Biochemist: The target is a glutaredoxin family protein, with this sequence: MGLFARKRSAAAGPRITVIDRTGCHLCDQAVAVVDDVARRAGVDWERVDVDSSPELLHKYADLVPVVLVDGREIAHWTVTGKALTSALARGRSWRARYNI

The starting minibinder is: SSEEERLERKYYRKALRVLRRIIDELIRQGETDTDIIEKKVFARIEKMFERDGVRSMRMKRRIMKRALKVFKREMRRRLGQ

The two are predicted to dock like this:
């Protein structure tokens, strides 16, 4: 029985990462936006608990929720579907490879 | 070094030739979506780097940043965007 078995490029990993914290209302709102956009775009995404590592805490503790696309922060606190869709359109495209 | 600067100028000029050629081809074919044109232009420039063995990421990044500025100017000039 394979629940949530969706075929993704294993070499690429999830394109969207949400760094959040348990019990965070803004985080729940950001996740709702991310889930909707990711489903429509056919991309995978993941949640990462900011409290899970000292590095994440150092970088993001006051910024959660943080939304990353292909490893680059595109928003914190709030995210719009438009901003996320635009970031996905860049994708693992040439701009991301050259950090432009 | 002088050699690196010369090589960078060489490949910048080649990148611009690719950029202009692909823009002309796509516009002639009726393409007006700047995001689609950008993707195809820069994919072709990457193929040129690969074919010619250009490996320095620092040099490629400088070329691509400059080429992107030219690309945006061309899109405004030719498509009003």
């Amino acid at each position: 029985m394979g629940l949530f078995a969706r075929k993704r490029s294993a070499a690429a990993g999830p394109r969207i990462t949400v760094i959040d914290r348990t019990g965070c209302h803004l985080c729940d709102q950001a996740v709702a936006v991310v889930d909707d956009v990711a489903r429509r775009a056919g991309v995978d995404w993941e949640r990462v608990d900011v409290d899970s590592s000292p590095e994440l805490l150092h970088k993001y503790a006051d910024l959660v929720p943080v939304v990353l696309v292909d490893g680059r922060e595109i928003a914190h606190w709030t995210v719009t579907g438009k901003a996320l869709t635009s970031a996905l359109a860049r994708g693992r495209s040439w701009r991301a490879r050259y950090n432009i | 070094s002088s050699e690196e600067e010369r090589l960078e100028r060489k490949y910048y000029r080649k990148a611009l030739r690719v950029l202009r050629r692909i823009i002309d081809e796509l516009i002639r074919q009726g393409e007006t979506d700047t995001d689609i044109i950008e993707k195809k232009v820069f994919a072709r420039i990457e193929k040129m780097f690969e074919r010619d063995g250009v490996r320095s990421m620092r040099m490629k990044r400088r070329i691509m940043k400059r080429a992107l500025k030219v690309f945006k100017r061309e899109m405004r000039r030719r498509l009003g965007q």

Structural biologist: Every structure and change in binding here is a prediction, not a measurement.

Biochemist: Would a binder with E to M at position 38 and E to L at position 46 beat the starting baseline?

Structural biologist: Probably not; it is predicted to fall short. In the binder's second helix, E38 hydrogen-bonds to target W94 and forms a salt bridge with R95, while E46 does likewise with target Y98 and R97. Hydrophobic replacements cannot supply those bonds, but the mutant has no reliable placement, and neither mutation can be blamed alone.

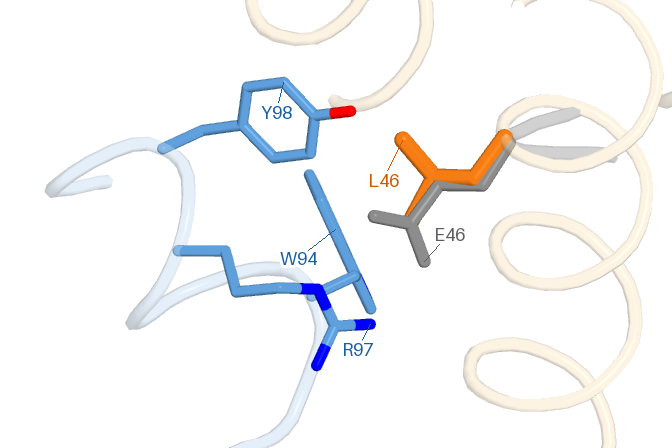
E to L at position 46, with the old side chain gray, the new one orange, and target W94, R97 and Y98 blue. Throughout, dashed lines are the polar contacts of just the one model drawn; the text goes by what most predictions agree on, which may be fewer bonds.

Biochemist: Is F to I at position 49 bad news for binding?

Structural biologist: No, the prediction is neutral. F49, in the binder's second helix, only grazes target Y98. Isoleucine makes no consistent contact, but there seems little to lose.

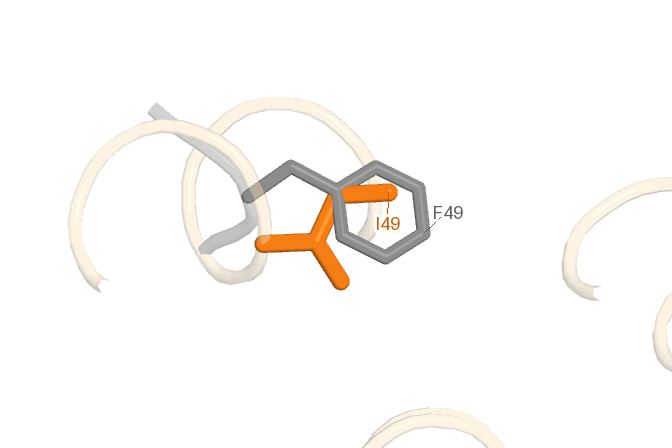
F to I at position 49, with no target residue close enough to show.

Biochemist: Your call on F to M at position 49: keep, cut or indifferent?

Structural biologist: Indifferent; predicted binding is flat. Methionine brushes target Y98 much as phenylalanine does. Binder K65 loses its packing against target I100 at no evident cost.

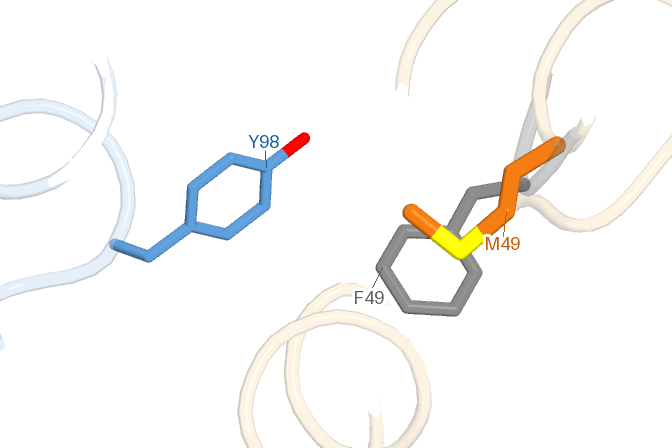
F to M at position 49, beside target Y98.

Biochemist: Where does E to Q at position 46, with K to A at position 65, land against the baseline?

Structural biologist: On par, as modelled. Glutamine keeps the hydrogen bond to target Y98 but gives up the packing there and the salt bridge to R97, suggesting the charge is dispensable. In the third helix, alanine scarcely reaches target I100, though binder R61 now rests against it and may compensate.

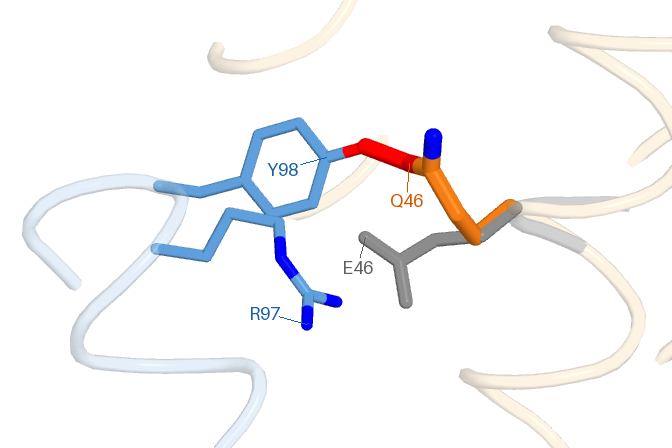
E to Q at position 46, with target R97 and Y98.

Biochemist: Does F to W at position 49, with S to D at position 56, make the binder stick better?

Structural biologist: Yes, predicted binding improves, and this becomes the baseline. Tryptophan stays aromatic but adds a ring NH, and the glancing contact with target Y98 becomes a hydrogen bond. That is a plausible cause, although loop position 56, off the interface before and after, could contribute indirectly.

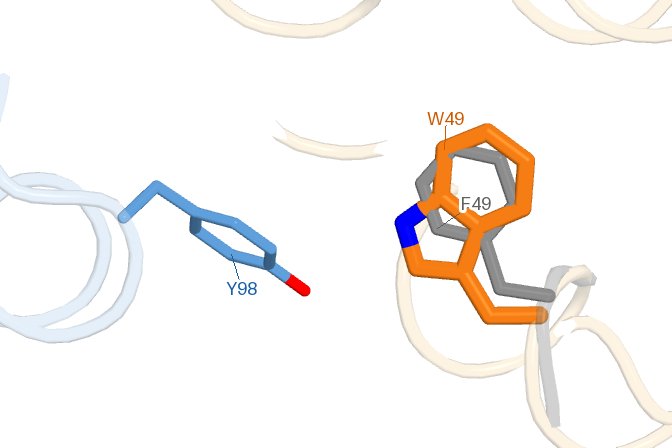
F to W at position 49, beside target Y98.

Biochemist: If the mutant with F to I at position 42 were built, would it beat that baseline?

Structural biologist: Probably not; it is predicted to fall far short. F42, in the binder's second helix, lies against target W94, and with isoleucine the complex cannot be modelled with confidence. A smaller, branched side chain presumably cannot replace the broad aromatic surface.

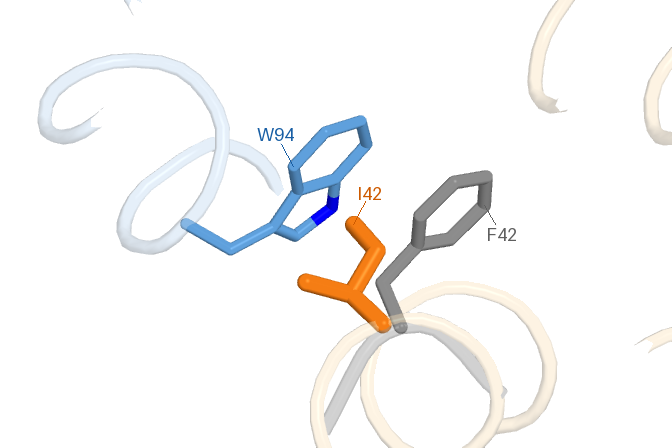
F to I at position 42, beside target W94.

Biochemist: Is L to D at position 79 bad news?

Structural biologist: No, computed binding is about the same. This third-helix position makes no lasting target contact with either residue, which may explain why it accepts a charge.

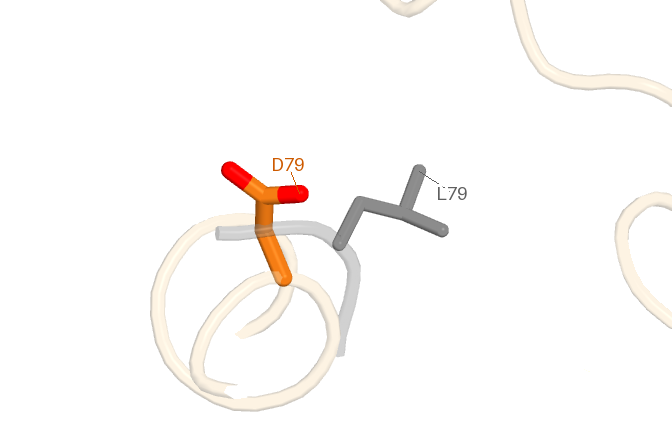
L to D at position 79, with no target residue near enough to draw.

Biochemist: Keep, cut or indifferent on R to L at position 61?

Structural biologist: Cut; predicted binding worsens. From the third helix, binder R61 leans on target Y98 and hydrogen-bonds to its backbone. Leucine is shorter and its side chain cannot donate that bond, a likely reason, though the mutant's placement is uncertain.

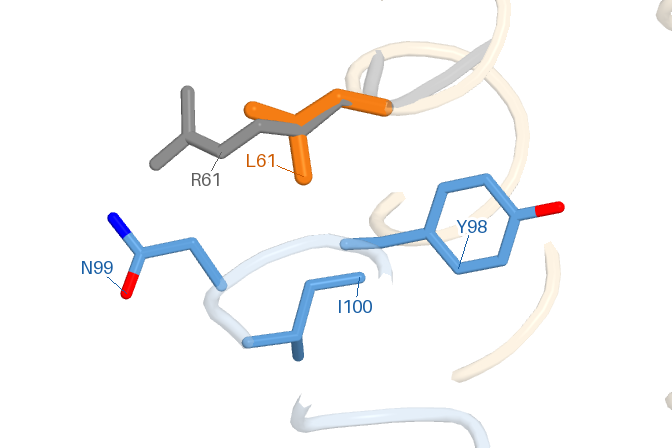
R to L at position 61, with target Y98, N99 and I100.

Biochemist: Where does E to I at position 38, with G to E at position 80, land?

Structural biologist: Far below the baseline in the predictions, with no dependable binding arrangement. Isoleucine cannot reproduce glutamate's polar bonds to target W94 and R95. Binder G80 sits in a loop without regular target contact, so I suspect position 38, though this pair doesn't isolate it.

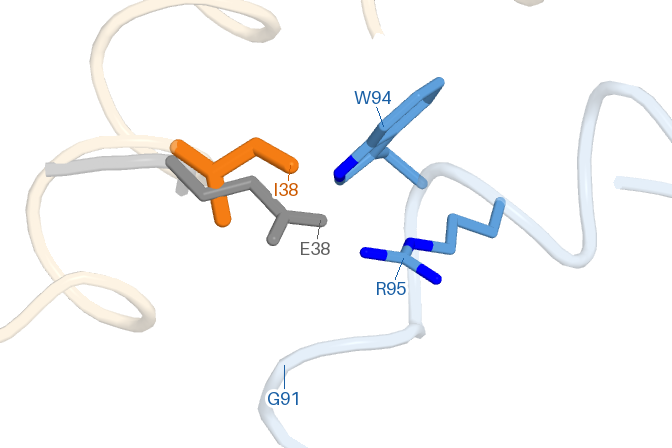
E to I at position 38, with target G91, W94 and R95.

Biochemist: Does E to R at position 38 make the binder stick better?

Structural biologist: No, predicted binding is far worse. The bound geometry is uncertain, but arginine would bring a positive charge toward target R95, replacing attraction with repulsion. Together with the methionine and isoleucine mutants, this suggests the site needs glutamate's acidic, hydrogen-bond-accepting tip.

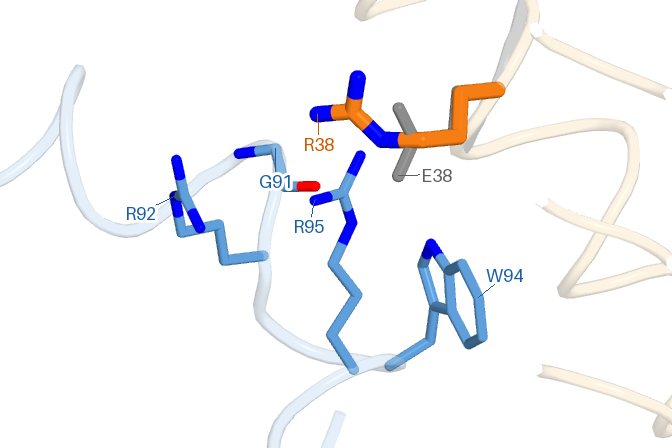
E to R at position 38, with target G91, R92, W94 and R95.

Biochemist: Would K to I at position 39 beat the baseline?

Structural biologist: Most likely, yes; the predicted gain is large, and it becomes the baseline. Lysine, in the second helix, only skims target R90, whereas isoleucine settles against target L88 and A89, a hydrophobic patch that probably suits it. The binder also shifts: its E31 forms a salt bridge with target R40, and its D33 pairs with target K82 and hydrogen-bonds to T85. The interface thus broadens, although binder W49 loses its hydrogen bond to target Y98.

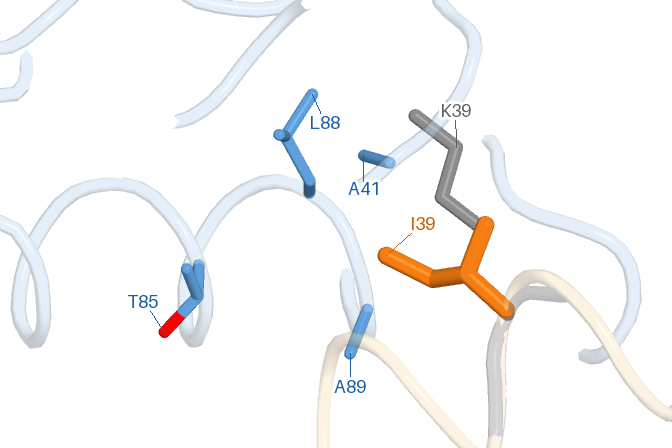
K to I at position 39, with target A41, T85, L88 and A89.

Biochemist: Is I to G at position 36, with W to F at position 49, bad news?

Structural biologist: Yes, modelled binding suffers badly. I36, in the binder's second helix, nestles against target R40, A41 and T85; glycine has no side chain to do so. The binder moves, and the new polar bonds from its E31 and D33 disappear. Either ring at 49 just grazes target Y98, making position 36 the likelier cause.

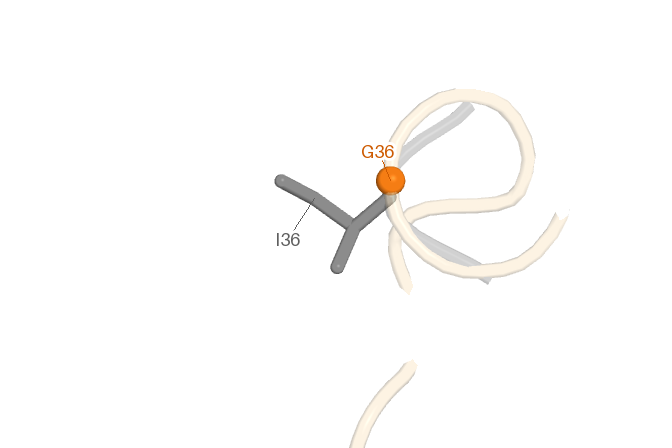
I to G at position 36, with no target residue close enough to show.

Biochemist: Your call on D to Y at position 35 with E to D at position 46?

Structural biologist: Indifferent; computed binding is flat. In the second helix, tyrosine trades aspartate's salt bridge to target K82 for wider packing, adding K82 and S86 to T85 and A89. Aspartate at 46 preserves glutamate's contacts. Binder D33 also loses its bridge to target K82, while binder W49 regains its hydrogen bond, so gains and losses may cancel.

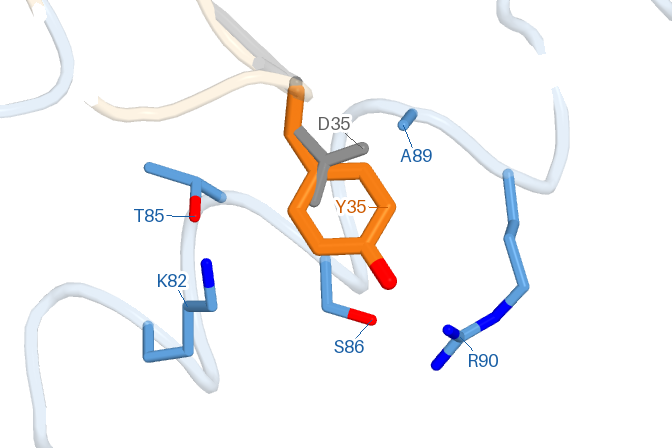
D to Y at position 35, with target K82, T85, S86, A89 and R90.

Biochemist: Where does I to H at position 36 land?

Structural biologist: Far below the baseline, by prediction. Histidine fails to hold the packing against target R40, A41 and T85, and binder E31 and D33 again lose their polar bonds, although W49 recovers its own. Isoleucine's hydrophobic bulk seems to seat this region in a way a flat, polar ring cannot.

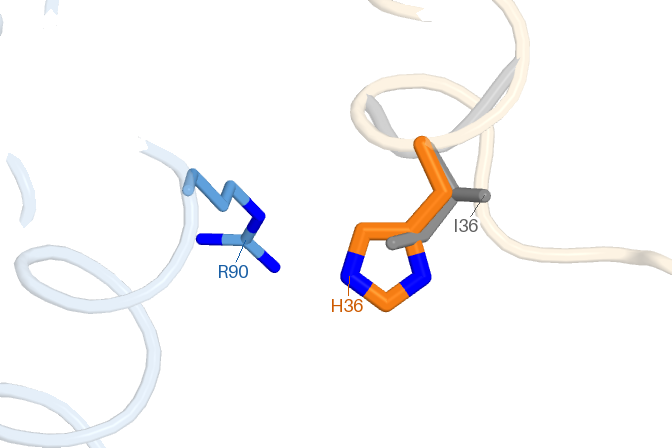
I to H at position 36, with target R90.

Biochemist: Does D to Y at position 33, with D to E at position 35, improve binding?

Structural biologist: No, it is expected to be much weaker. Tyrosine in the binder's loop lies against target G81 and T85 but loses the T85 hydrogen bond. Glutamate keeps the packing on target T85 and A89, yet neither position now pairs with K82. Binder I39 also parts from target A89, and binder K60 from target Y98. Either mutation could be responsible.

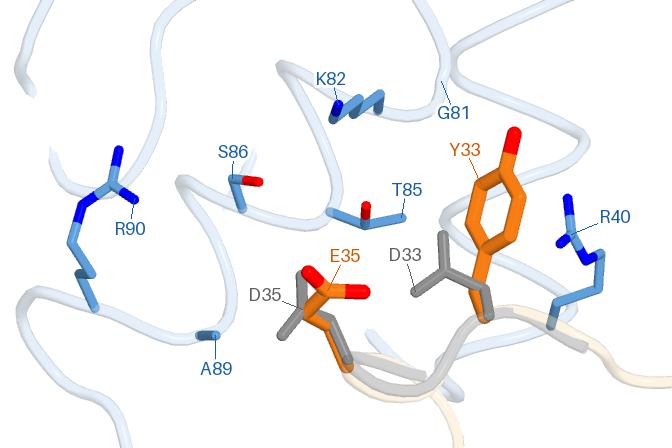
D to Y at position 33 and D to E at position 35, with target residues including G81, K82, T85 and A89.

Biochemist: Would D to N at position 35, with K to R at position 40, beat the baseline?

Structural biologist: Most likely, yes; predicted binding improves, and both carry forward. Asparagine gives up the salt bridge to target K82 but hydrogen-bonds to S86, still touching T85 and A89. Arginine, in the second helix, keeps lysine's contact with target A41 and adds a hydrogen bond to the backbone of the target's own R40. Binder I39 now reaches target A41 too, while binder D33 loses its salt bridge. The new hydrogen bonds may explain the gain, but the credit cannot be divided.

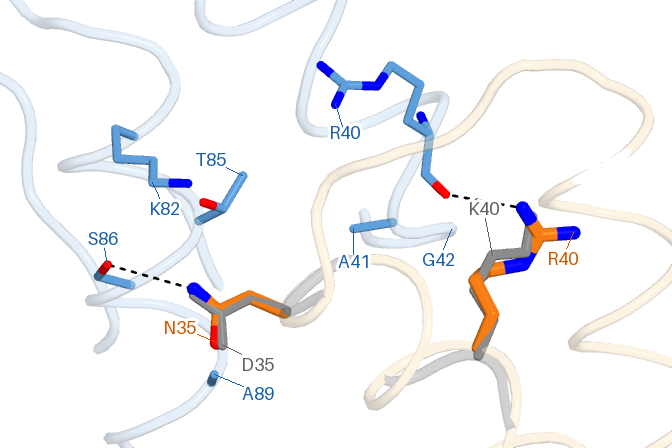
D to N at position 35 and K to R at position 40, with target residues including R40, A41, T85 and S86.

Biochemist: Is W to F at position 49, with K to M at position 60, bad news?

Structural biologist: No, it is neutral in the predictions. Tryptophan has no hydrogen bond to target Y98 in this baseline, and phenylalanine brushes that residue similarly. In the third helix, methionine lies against target Y98 as lysine does, suggesting that contact relies on chain rather than charge.

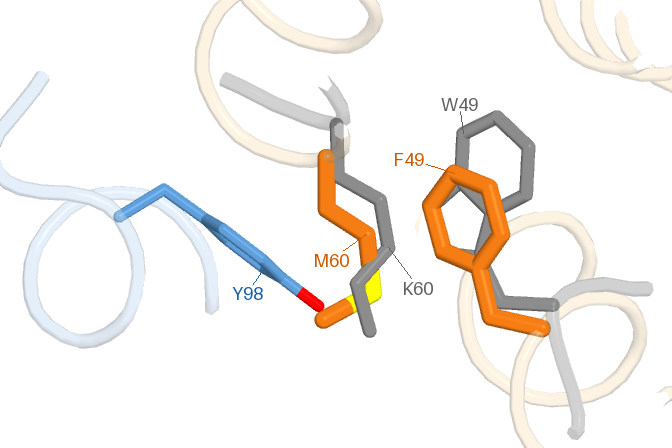
W to F at position 49 and K to M at position 60, beside target Y98.

Biochemist: Keep, cut or indifferent on E to D at position 4 with I to A at position 36?

Structural biologist: Cut; predicted binding drops sharply. Position 4, in the first helix, stays off the interface. Alanine loses the packing against target R40, A41 and T85, probably because it is too small, which fits the glycine result.

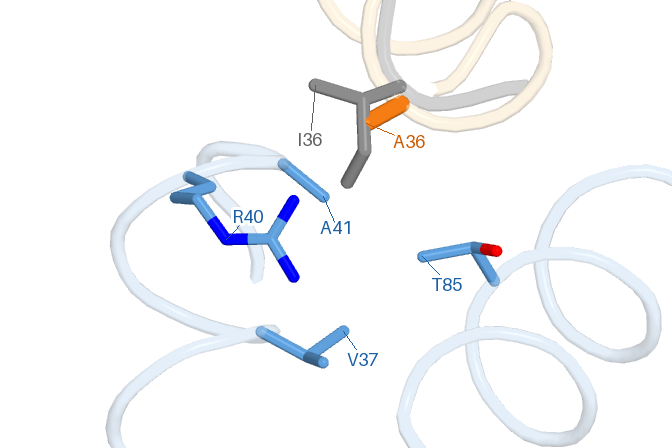
I to A at position 36, with target V37, R40, A41 and T85.

Biochemist: Where does N to Y at position 35, with E to F at position 46, land?

Structural biologist: Below the baseline, as modelled. Tyrosine covers target T85, S86 and A89 but loses the S86 hydrogen bond. Phenylalanine meets target W94 and Y98, without glutamate's bonds to R97 and Y98. Extra packing apparently doesn't repay the lost polar contacts, though each mutation's share is unknown.

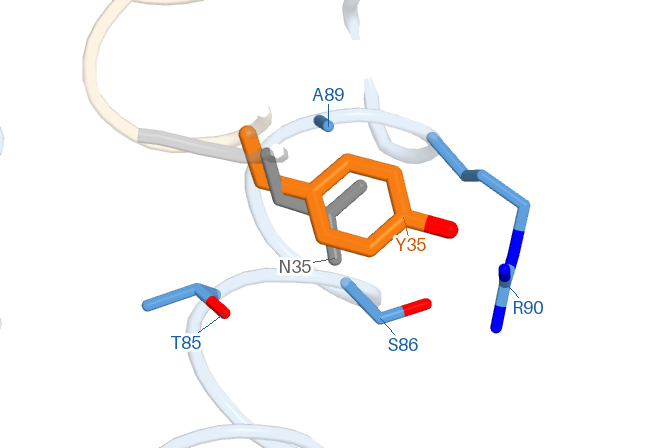
N to Y at position 35, with target T85, S86, A89 and R90.

Biochemist: Which design is best overall?

Structural biologist: The one combining D to N at position 35, K to I at position 39, K to R at position 40, F to W at position 49 and S to D at position 56. It is predicted to bind far better than the start, with a confidently modelled interface.

Its sequence is: SSEEERLERKYYRKALRVLRRIIDELIRQGETDTNIIEIRVFARIEKMWERDGVRDMRMKRRIMKRALKVFKREMRRRLGQ

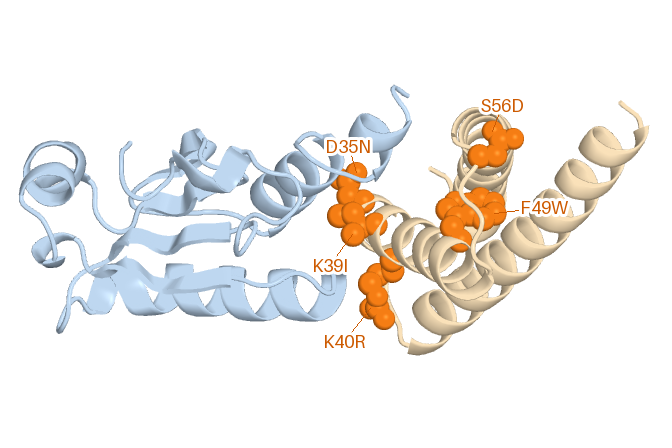
The final complex, with the target pale blue, the binder pale orange, and side chains that differ from the start as orange spheres.

Biochemist: So what does this target want from a binder?

Structural biologist: The predictions favor covering two patches. Around target W94, R95 and Y98, they favor a binder with glutamate at 38, an aromatic ring at 42 and arginine at 61. Position 46 seems to need hydrogen bonding more than charge, since mutants carrying glutamine or aspartate hold level. Binder M57, M64 and L68 add packing, though no mutant probes them.

Around target R40, A41 and T85 to A89, they favor isoleucine at binder positions 36 and 39, bordered by polar partners: E31, D33, and N35 together with R40. They argue against small or polar residues at 36, lysine at 39, reversed charge at 38, isoleucine at 42, replacing the aspartates at 33 and 35 together with larger residues, and trading the hydrogen bonds at 38, 46 or 61 for hydrophobic bulk.